A tryptophan sits on a helix of our target, a DUF732 domain-containing protein from Mycolicibacter arupensis, with an acidic stretch just before it. Our binder is an antibody Fv, numbered sequentially along each chain. Every structure here is a computer model, and every binding outcome is predicted from those models rather than measured.

The target: MRPARCVFAAAVVATVFAAPSHADVDTDFAERLHGYGIYGARDYNAWLGKLVCKRLVNGVDHNAFDSVAFVGNNLHGSDTEQAWQFVGTALSTYCPDKTIVLEQAGGIR

The starting antibody: VH: QVQLQESGPGLVEPSGTLSLTCAVSGGSDYVLYRYTWVRQTPGTGLEWIGEILLERITNYNPSLKSRVTISVDKSKNQFSLKLSSVIAADTAAYYCARRFILDPDSLYWGQGTLVTVSS VL: DIQMTQSPSSLSASVGDRVSITCRASQNVGSRLNWYQQKPGKAPKLLINAASSLLSGVPSRVSGSGSGTDFTLTISSLQSEDFATYYCQQNHLDTRTFGQGTKVEIK

Predicted starting complex, target first:
């Protein structure tokens, strides 16, 4: 059987394995989380981090404390600092324009 | 470059209050800092005293918790340690540290200050 | 309360030696384990966080491994600047506990 010609499979397969570096944003997010000792499924953490951003944009969460509470309920085994680290990393990775909520959290007391 | 410096009385009477301040100079205006106090004796090594995050979230060593208060004065770029009812075993070198919680490489220490508890 | 026990308490080694220091937690701390280096009269220096993540500027001869309760710091080829005291520290949840330290001395 000669499938390589039919689907450009040899070139497409080689390009897929050679071209992608794995430096995509979700992989970068997972690697940054590992520096805090936050492990778990890459795609779950990426989904959760993107949801932090969506909840702030849509007004479900109003400040960083709301986002941290949401993460604490959904990132099992995390401590208080790790929930903040997750939120901060998610904002800087997926919605940098929302990092202002971290500065505002310092002012809320 | 960020610099930290401990200050306070080097001698404290038993049953009194140990009070130290850590002054921070240089660096960026980040909000999420972890401010930490650690102490050390030659016989006991390093002991974590406690930390404060965002000027309000405190975690203290359980063995010291009833006697410890850590606070931040952001307007002066300072944070402090108070340890009440001191005893001879509280004689140690005291270190302050601060880290931006999103950057492990941002951990900076003071040079340490010796506090002696004696009459 | 999570206790951290380091082994050995001291060791003597020569430049070029491989050395390993172990740290045992009294409870599962996941990968929430840091390694510090301290030289006399100086504040501690963080080498490794999250069990195996090297800080910037830490030479690649330094490595950390382990998870749960058993952790190891390894220096694959000891250099003159590596003679110091090494501390592990657990940071699981809301407490921090240092091990008692391991002094690495020149032989």
């Amino acid at each position: 059987m000669r499938p390589a010609r039919c689907v450009f499979a040899a070139a497409v397969v080689a390009t897929v394995f050679a071209a992608p570096s794995h430096a995509d944003v979700d992989t970068d997010f997972a690697e940054r989380l590992h520096g805090y000792g936050i492990y778990g499924a890459r795609d779950y953490n990426a989904w959760l981090g993107k949801l932090v951003c969506k909840r702030l944009v849509n007004g479900v969460d109003h400040n960083a404390f709301d986002s941290v509470a949401f993460v604490g309920n959904n990132l099992h085994g995390s401590d208080t600092e790790q929930a903040w680290q997750f939120v901060g990393t998610a904002l800087s990775t997926y919605c940098p324009d929302k990092t202002i909520v971290l500065e505002q959290a310092g002012g809320i007391r | 470059q960020v610099q930290l410096q401990e200050s306070g009385p080097g001698l404290v009477e038993p049953s009194g209050t140990l009070s130290l301040t850590c002054a921070v100079s240089g660096g960026s205006d980040y909000v999420l800092y972890r401010y930490t106090w650690v102490r050390q004796t030659p016989g006991t090594g390093l002991e974590w005293i406690g930390e404060i995050l965002l000027e309000r979230i405190t975690n203290y060593n359980p063995s010291l918790k009833s006697r410890v208060t850590i606070s931040v004065d952001k307007s002066k770029n300072q944070f402090s340690l108070k340890l009440s009812s001191v005893i001879a075993a509280d004689t140690a070198a005291y270190y302050c540290a601060r880290r931006f919680i999103l950057d492990p490489d941002s951990l900076y220490w003071g040079q340490g200050t010796l506090v002696t508890v004696s009459s | 309360d999570i206790q951290m026990t380091q082994s050995p308490s001291s060791l003597s080694a020569s430049v070029g030696d491989r050395v390993s220091i172990t740290c045992r937690a009294s409870q599962n701390v996941g990968s929430r384990l840091n390694w510090y280096q301290q030289k006399p009269g100086k504040a501690p220096k963080l080498l490794i966080n999250a069990a195996s993540s090297l800080l910037s500027g830490v030479p690649s001869r330094v490595s950390g491994s382990g998870s749960g309760t058993d952790f190891t710091l390894t220096i694959s080829s000891l250099q003159s600047e590596d003679f110091a005291t090494y501390y592990c520290q657990q940071n699981h949840l809301d407490t921090r506990t240092f091990g008692q330290g391991t002094k690495v001395e020149i032989k």

Each mutant is built on, and compared with, the best design so far, which I'll call the working design.

We begin with heavy-chain I101Q, in CDR-H3. The isoleucine rests against target E81, Q85 and that tryptophan, W84, and its backbone hydrogen-bonds to Q85. Of the two, the working design is by far the better predicted binder. The mutant finds no reliable pose, perhaps because a polar amide suits the greasy indole poorly.

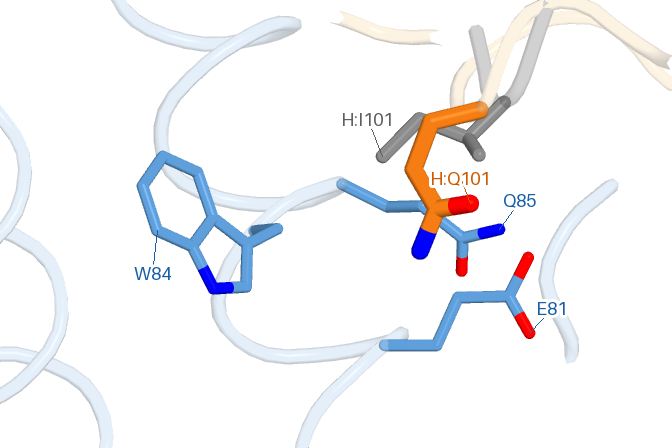
Heavy-chain I101Q overlaid on the earlier pose, with the old side chain gray, the new one orange, and target E81, W84 and Q85 blue. In every panel, a dashed line is a polar contact in that particular model; the text goes by what most predictions agree on, which may be fewer bonds.

Heavy-chain L54D replaces a CDR-H2 leucine that also leans on target W84. With it, the modelled grip is worse. The aspartate makes no lasting contact, probably because a carboxylate prefers water to an aromatic ring.

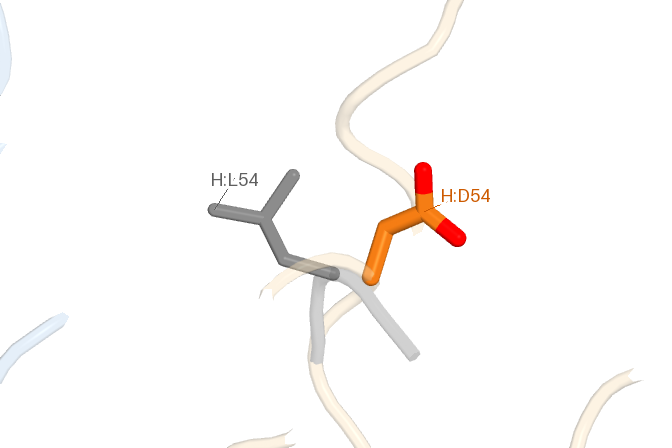
Heavy-chain L54D, with the old binder overlaid on the new pose.

Let's talk about light-chain S53N, where a CDR-L2 serine grazes target H34 and G35. It helps predicted binding, and we keep it. The asparagine only brushes G35, so the contacts don't explain the gain.

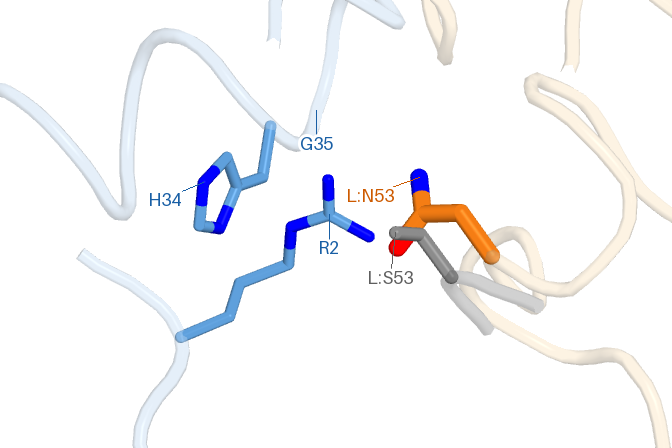
Light-chain S53N with target H34 and G35.

Heavy-chain R34Y changes a CDR-H1 arginine that forms a salt bridge with target E81. The mutant is the better predicted binder and becomes the working design. The tyrosine lies against E81, and although some contacts elsewhere go, heavy-chain L54 now reaches target F65 and A105. Since heavy-chain R99 also pairs with E81, shape may matter more here than extra charge.

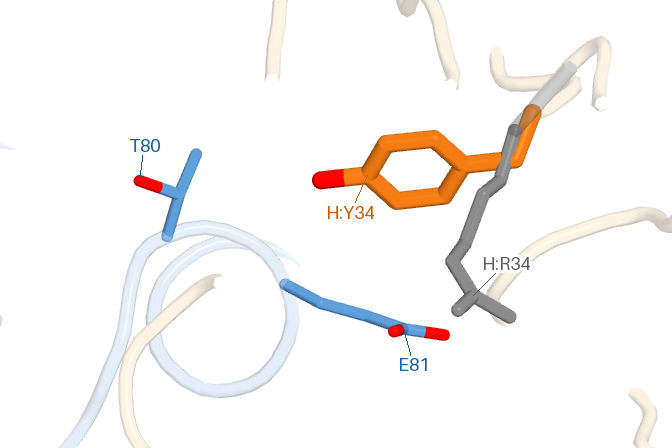
Heavy-chain R34Y with target T80 and E81.

Next comes heavy-chain R56F + light-chain D94E. The CDR-H2 arginine touches target F65 and hydrogen-bonds to the I108 backbone, while the CDR-L3 aspartate hydrogen-bonds to target D79 and T80. With both replacements, the expected grip is worse. The phenylalanine meets F65 and R109 without the I108 bond, and the longer glutamate keeps only a bond to T80. Either could be responsible.

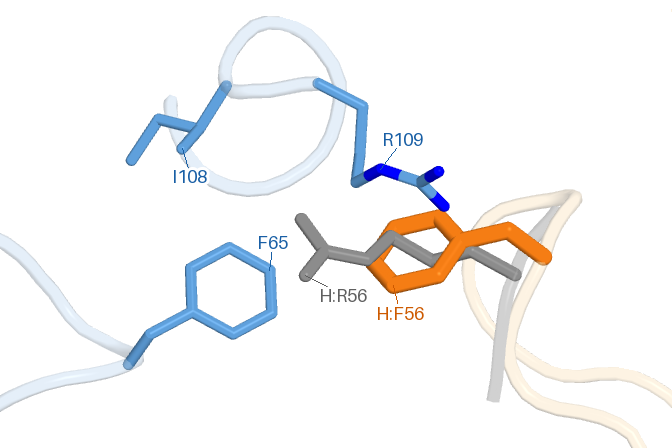
Heavy-chain R56F with target F65, I108 and R109.

Let's talk about light-chain S31Y + D94N. The CDR-L1 serine now just skims target Y39, and the aspartate, bonded to target D79 and T80, sits near D79's own negative charge. The pair helps computed binding, so both stay. The tyrosine covers target G37 and Y39, and the asparagine keeps the hydrogen bonds without the repulsion. This mutant alone can't divide the credit.

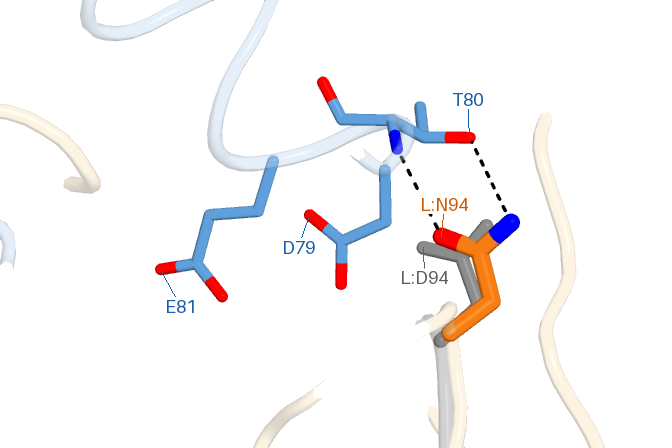
Light-chain D94N with target D79, T80 and E81.

Light-chain Y31I replaces that new tyrosine over target G37 and Y39. Here the working design is the better predicted binder. Isoleucine touches both residues too, but neighboring light-chain R32 loses G37. A flat ring may fit this loop better than a branched chain.

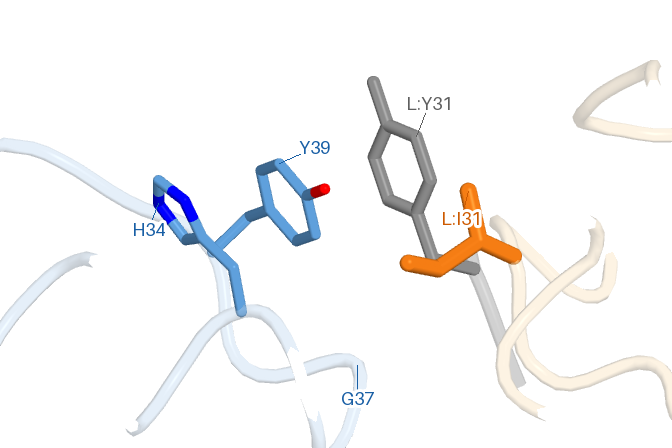
Light-chain Y31I with target H34, G37 and Y39.

Heavy-chain Y30S shrinks a CDR-H1 residue that has no persistent target contact. The modelled grip is about the same, and we keep the tyrosine. Serine makes no regular contact either, suggesting a position outside the working surface.

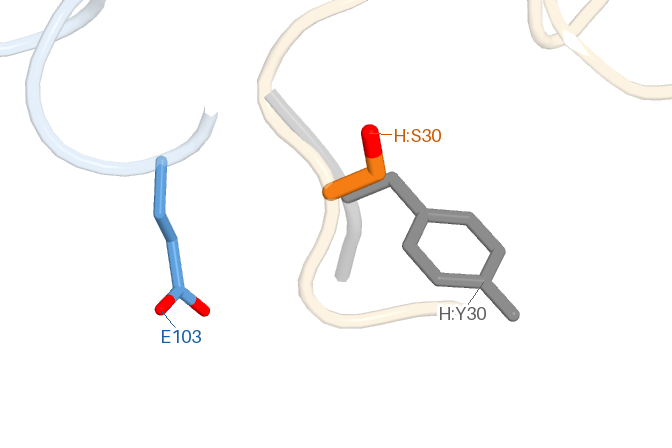
Heavy-chain Y30S with target E103.

Let's talk about heavy-chain I101V, back at the isoleucine on target W84 and Q85. It leaves predicted binding essentially unchanged, so isoleucine stays. Valine gives up W84 but retains the backbone bond to Q85. Given the glutamine result, a branched, nonpolar side chain may matter more than touching the ring, perhaps by shaping the loop.

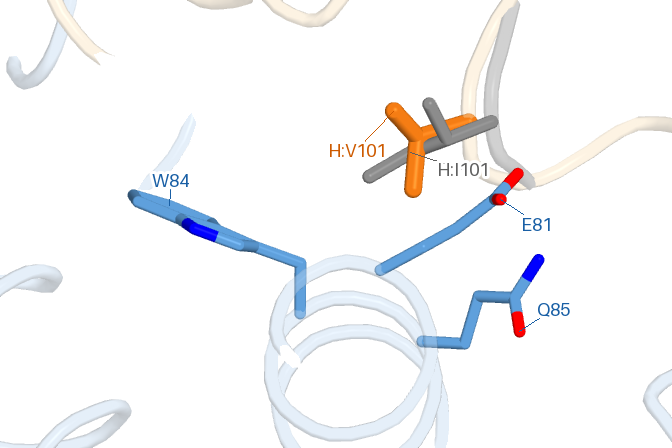
Heavy-chain I101V with target E81, W84 and Q85.

Heavy-chain R56N removes the arginine that meets target F65 and the I108 backbone. Neither design is clearly the better predicted binder, and the arginine remains. Asparagine has no stable hold on the target, so those contacts appear dispensable.

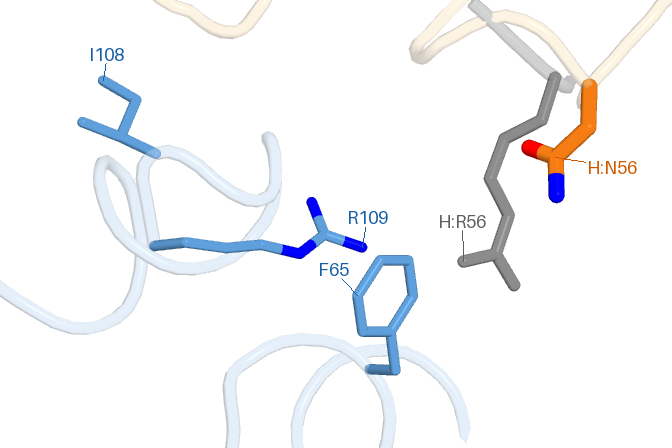
Heavy-chain R56N with target F65, I108 and R109.

Heavy-chain L53D replaces another CDR-H2 leucine resting on target W84. With it, the expected grip is far worse, and the model can't place the antibody with confidence. As at heavy-chain position 54, a charge probably cannot stand in for hydrocarbon beside the indole.

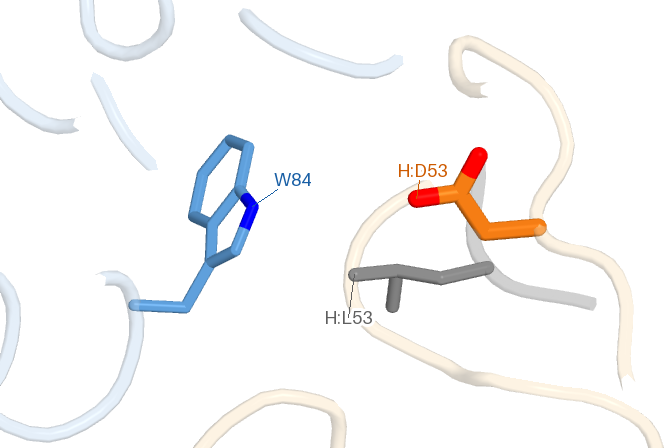
Heavy-chain L53D overlaid on the earlier pose, with target W84.

Let's talk about light-chain N49G, at a framework asparagine hydrogen-bonded to the backbone of target G35. It makes little difference to computed binding and isn't kept. Glycine loses the contact, but light-chain N53 gains a bond to the target H34 backbone, which may compensate.

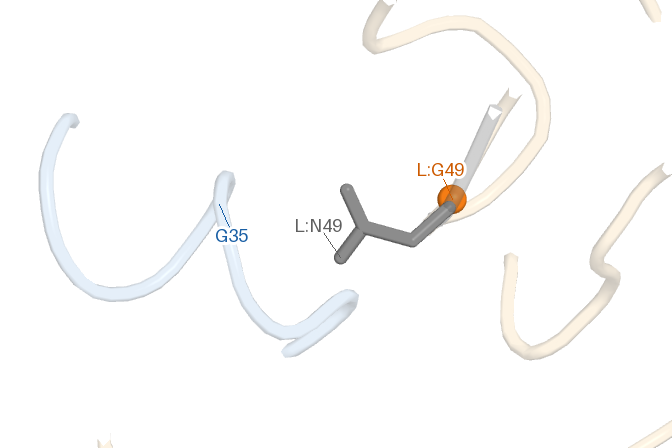
Light-chain N49G with target G35.

Now take heavy-chain L102I + light-chain N91S. The CDR-H3 leucine nestles against target Q85 and G88, its backbone bonded to target Y36, while the CDR-L3 asparagine grazes target D79 and E81. The working design is much the better predicted binder. Isoleucine keeps Y36 and Q85 but misses G88, and serine only brushes D79. Branching nearer the backbone may spoil the fit, though the two replacements aren't separated.

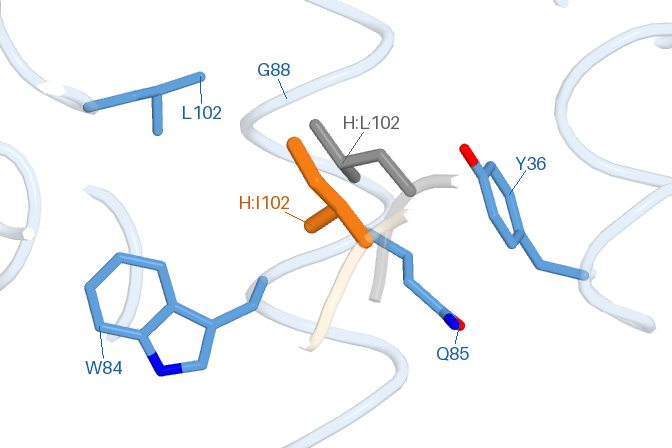
Heavy-chain L102I with target Y36, Q85 and G88.

Light-chain N94D reverts the asparagine bonded to target D79 and T80. The modelled grip is about the same, so asparagine stays. Aspartate preserves the hydrogen bonds, and its charge seems to cost little. That points to light-chain S31Y as the likely source of the earlier pair's gain.

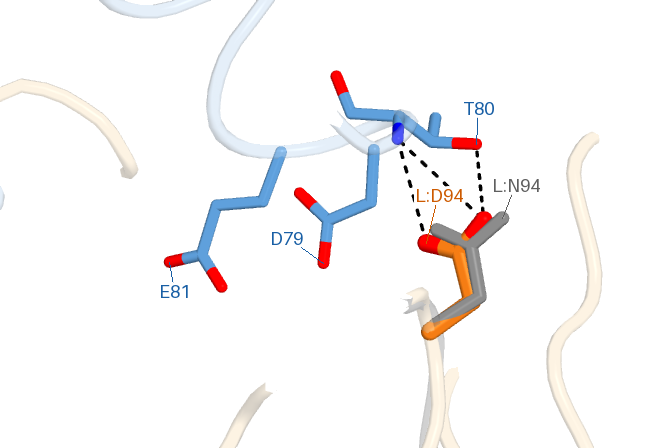
Light-chain N94D with target D79, T80 and E81.

Let's talk about heavy-chain R56I, again at the arginine on target F65 and I108. It hurts predicted binding badly. Isoleucine touches only target R109. Since asparagine was tolerated, lost contacts can't be the whole explanation. This spot may disfavor nonpolar side chains, which would also fit the phenylalanine mutant.

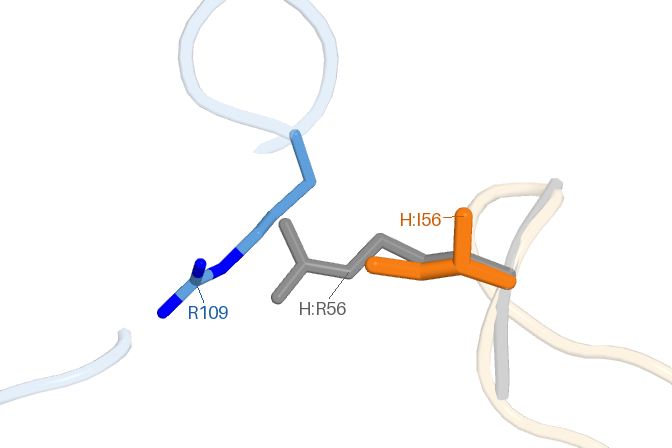
Heavy-chain R56I with target R109, the old binder overlaid on the new pose.

Light-chain N91H enlarges the residue that skims target D79 and E81. Neither design comes out ahead in the prediction, and we keep asparagine. Histidine skims the same residues, suggesting there is some room here.

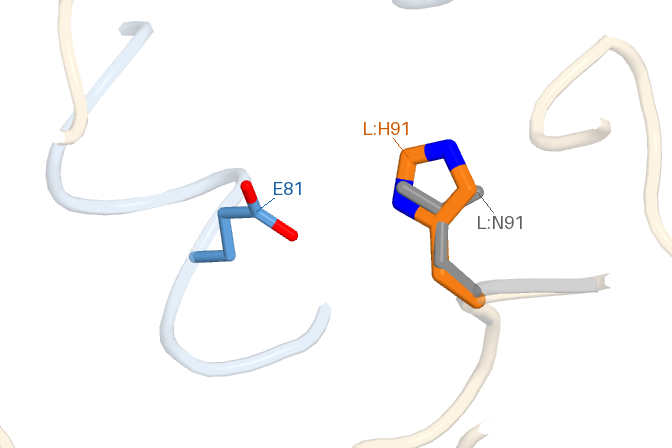
Light-chain N91H with target E81.

Heavy-chain L32G strips the side chain from a CDR-H1 leucine lying against target W84 and target L102. With it, the expected grip is worse. Glycine merely brushes target G106, and heavy-chain L53 slips off W84. The leucine probably both covers the nonpolar patch and supports its neighbors.

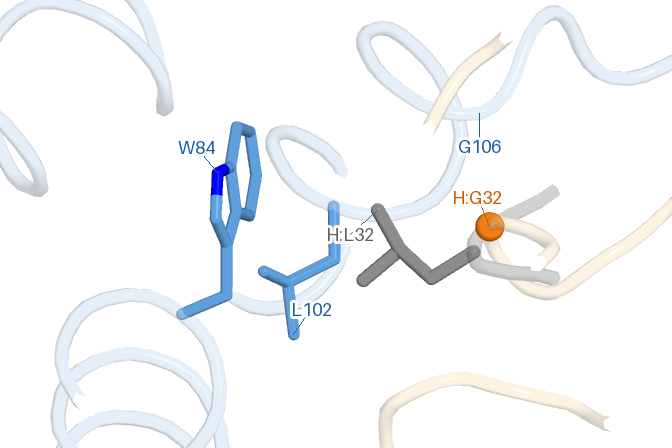
Heavy-chain L32G with target W84, L102 and G106.

Let's talk about heavy-chain L102K, at the leucine on target Y36, Q85 and G88. It hurts computed binding severely. Lysine keeps the backbone bond to Y36 but loses Q85 and G88. Like isoleucine, it misses the space that glycine leaves on the helix, which leucine's shape seems to fill.

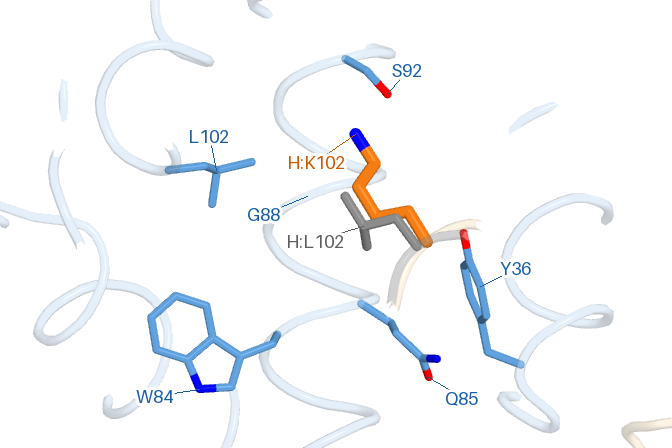
Heavy-chain L102K with target Y36, Q85 and G88.

The best design overall carries heavy-chain R34Y and light-chain S31Y + S53N + D94N. It is predicted to bind far better than the start, with a confidently modelled interface.

Its sequence: VH: QVQLQESGPGLVEPSGTLSLTCAVSGGSDYVLYYYTWVRQTPGTGLEWIGEILLERITNYNPSLKSRVTISVDKSKNQFSLKLSSVIAADTAAYYCARRFILDPDSLYWGQGTLVTVSS VL: DIQMTQSPSSLSASVGDRVSITCRASQNVGYRLNWYQQKPGKAPKLLINAASNLLSGVPSRVSGSGSGTDFTLTISSLQSEDFATYYCQQNHLNTRTFGQGTKVEIK

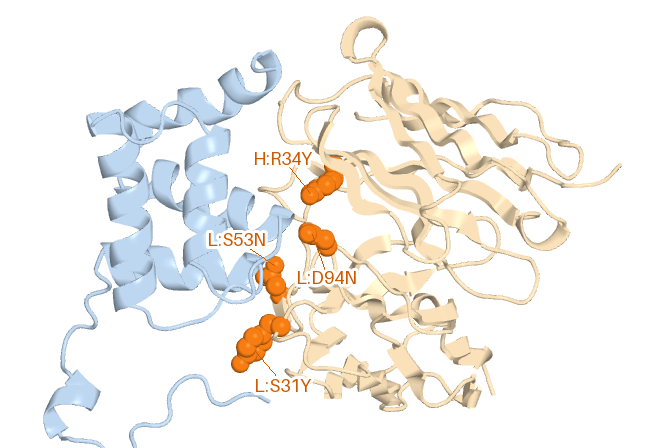
The final complex, with the target pale blue, the binder pale orange, and the changed side chains as orange spheres.

So what does this target want? The predictions favor nonpolar cover around target W84: leucines at heavy-chain 32, 53 and 54, and isoleucine or valine at heavy-chain 101. They favor leucine at heavy-chain 102 against target G88, and tyrosines at heavy-chain 34 against target E81 and at light-chain 31 over target G37 and Y39.

In the final model, acidic target D79 and E81 are met by light-chain R32 and R96, with heavy-chain R99 also on E81, though none of these arginines was varied. Light-chain 94 hydrogen-bonds to that stretch as either asparagine or aspartate, and asparagine is preferred to serine at light-chain 53 for unclear reasons.

The predictions argue against putting polar or charged groups in place of the nonpolar residues around target W84 and G88, against emptying heavy-chain 32, and against isoleucine at heavy-chain 56, where arginine or asparagine will do.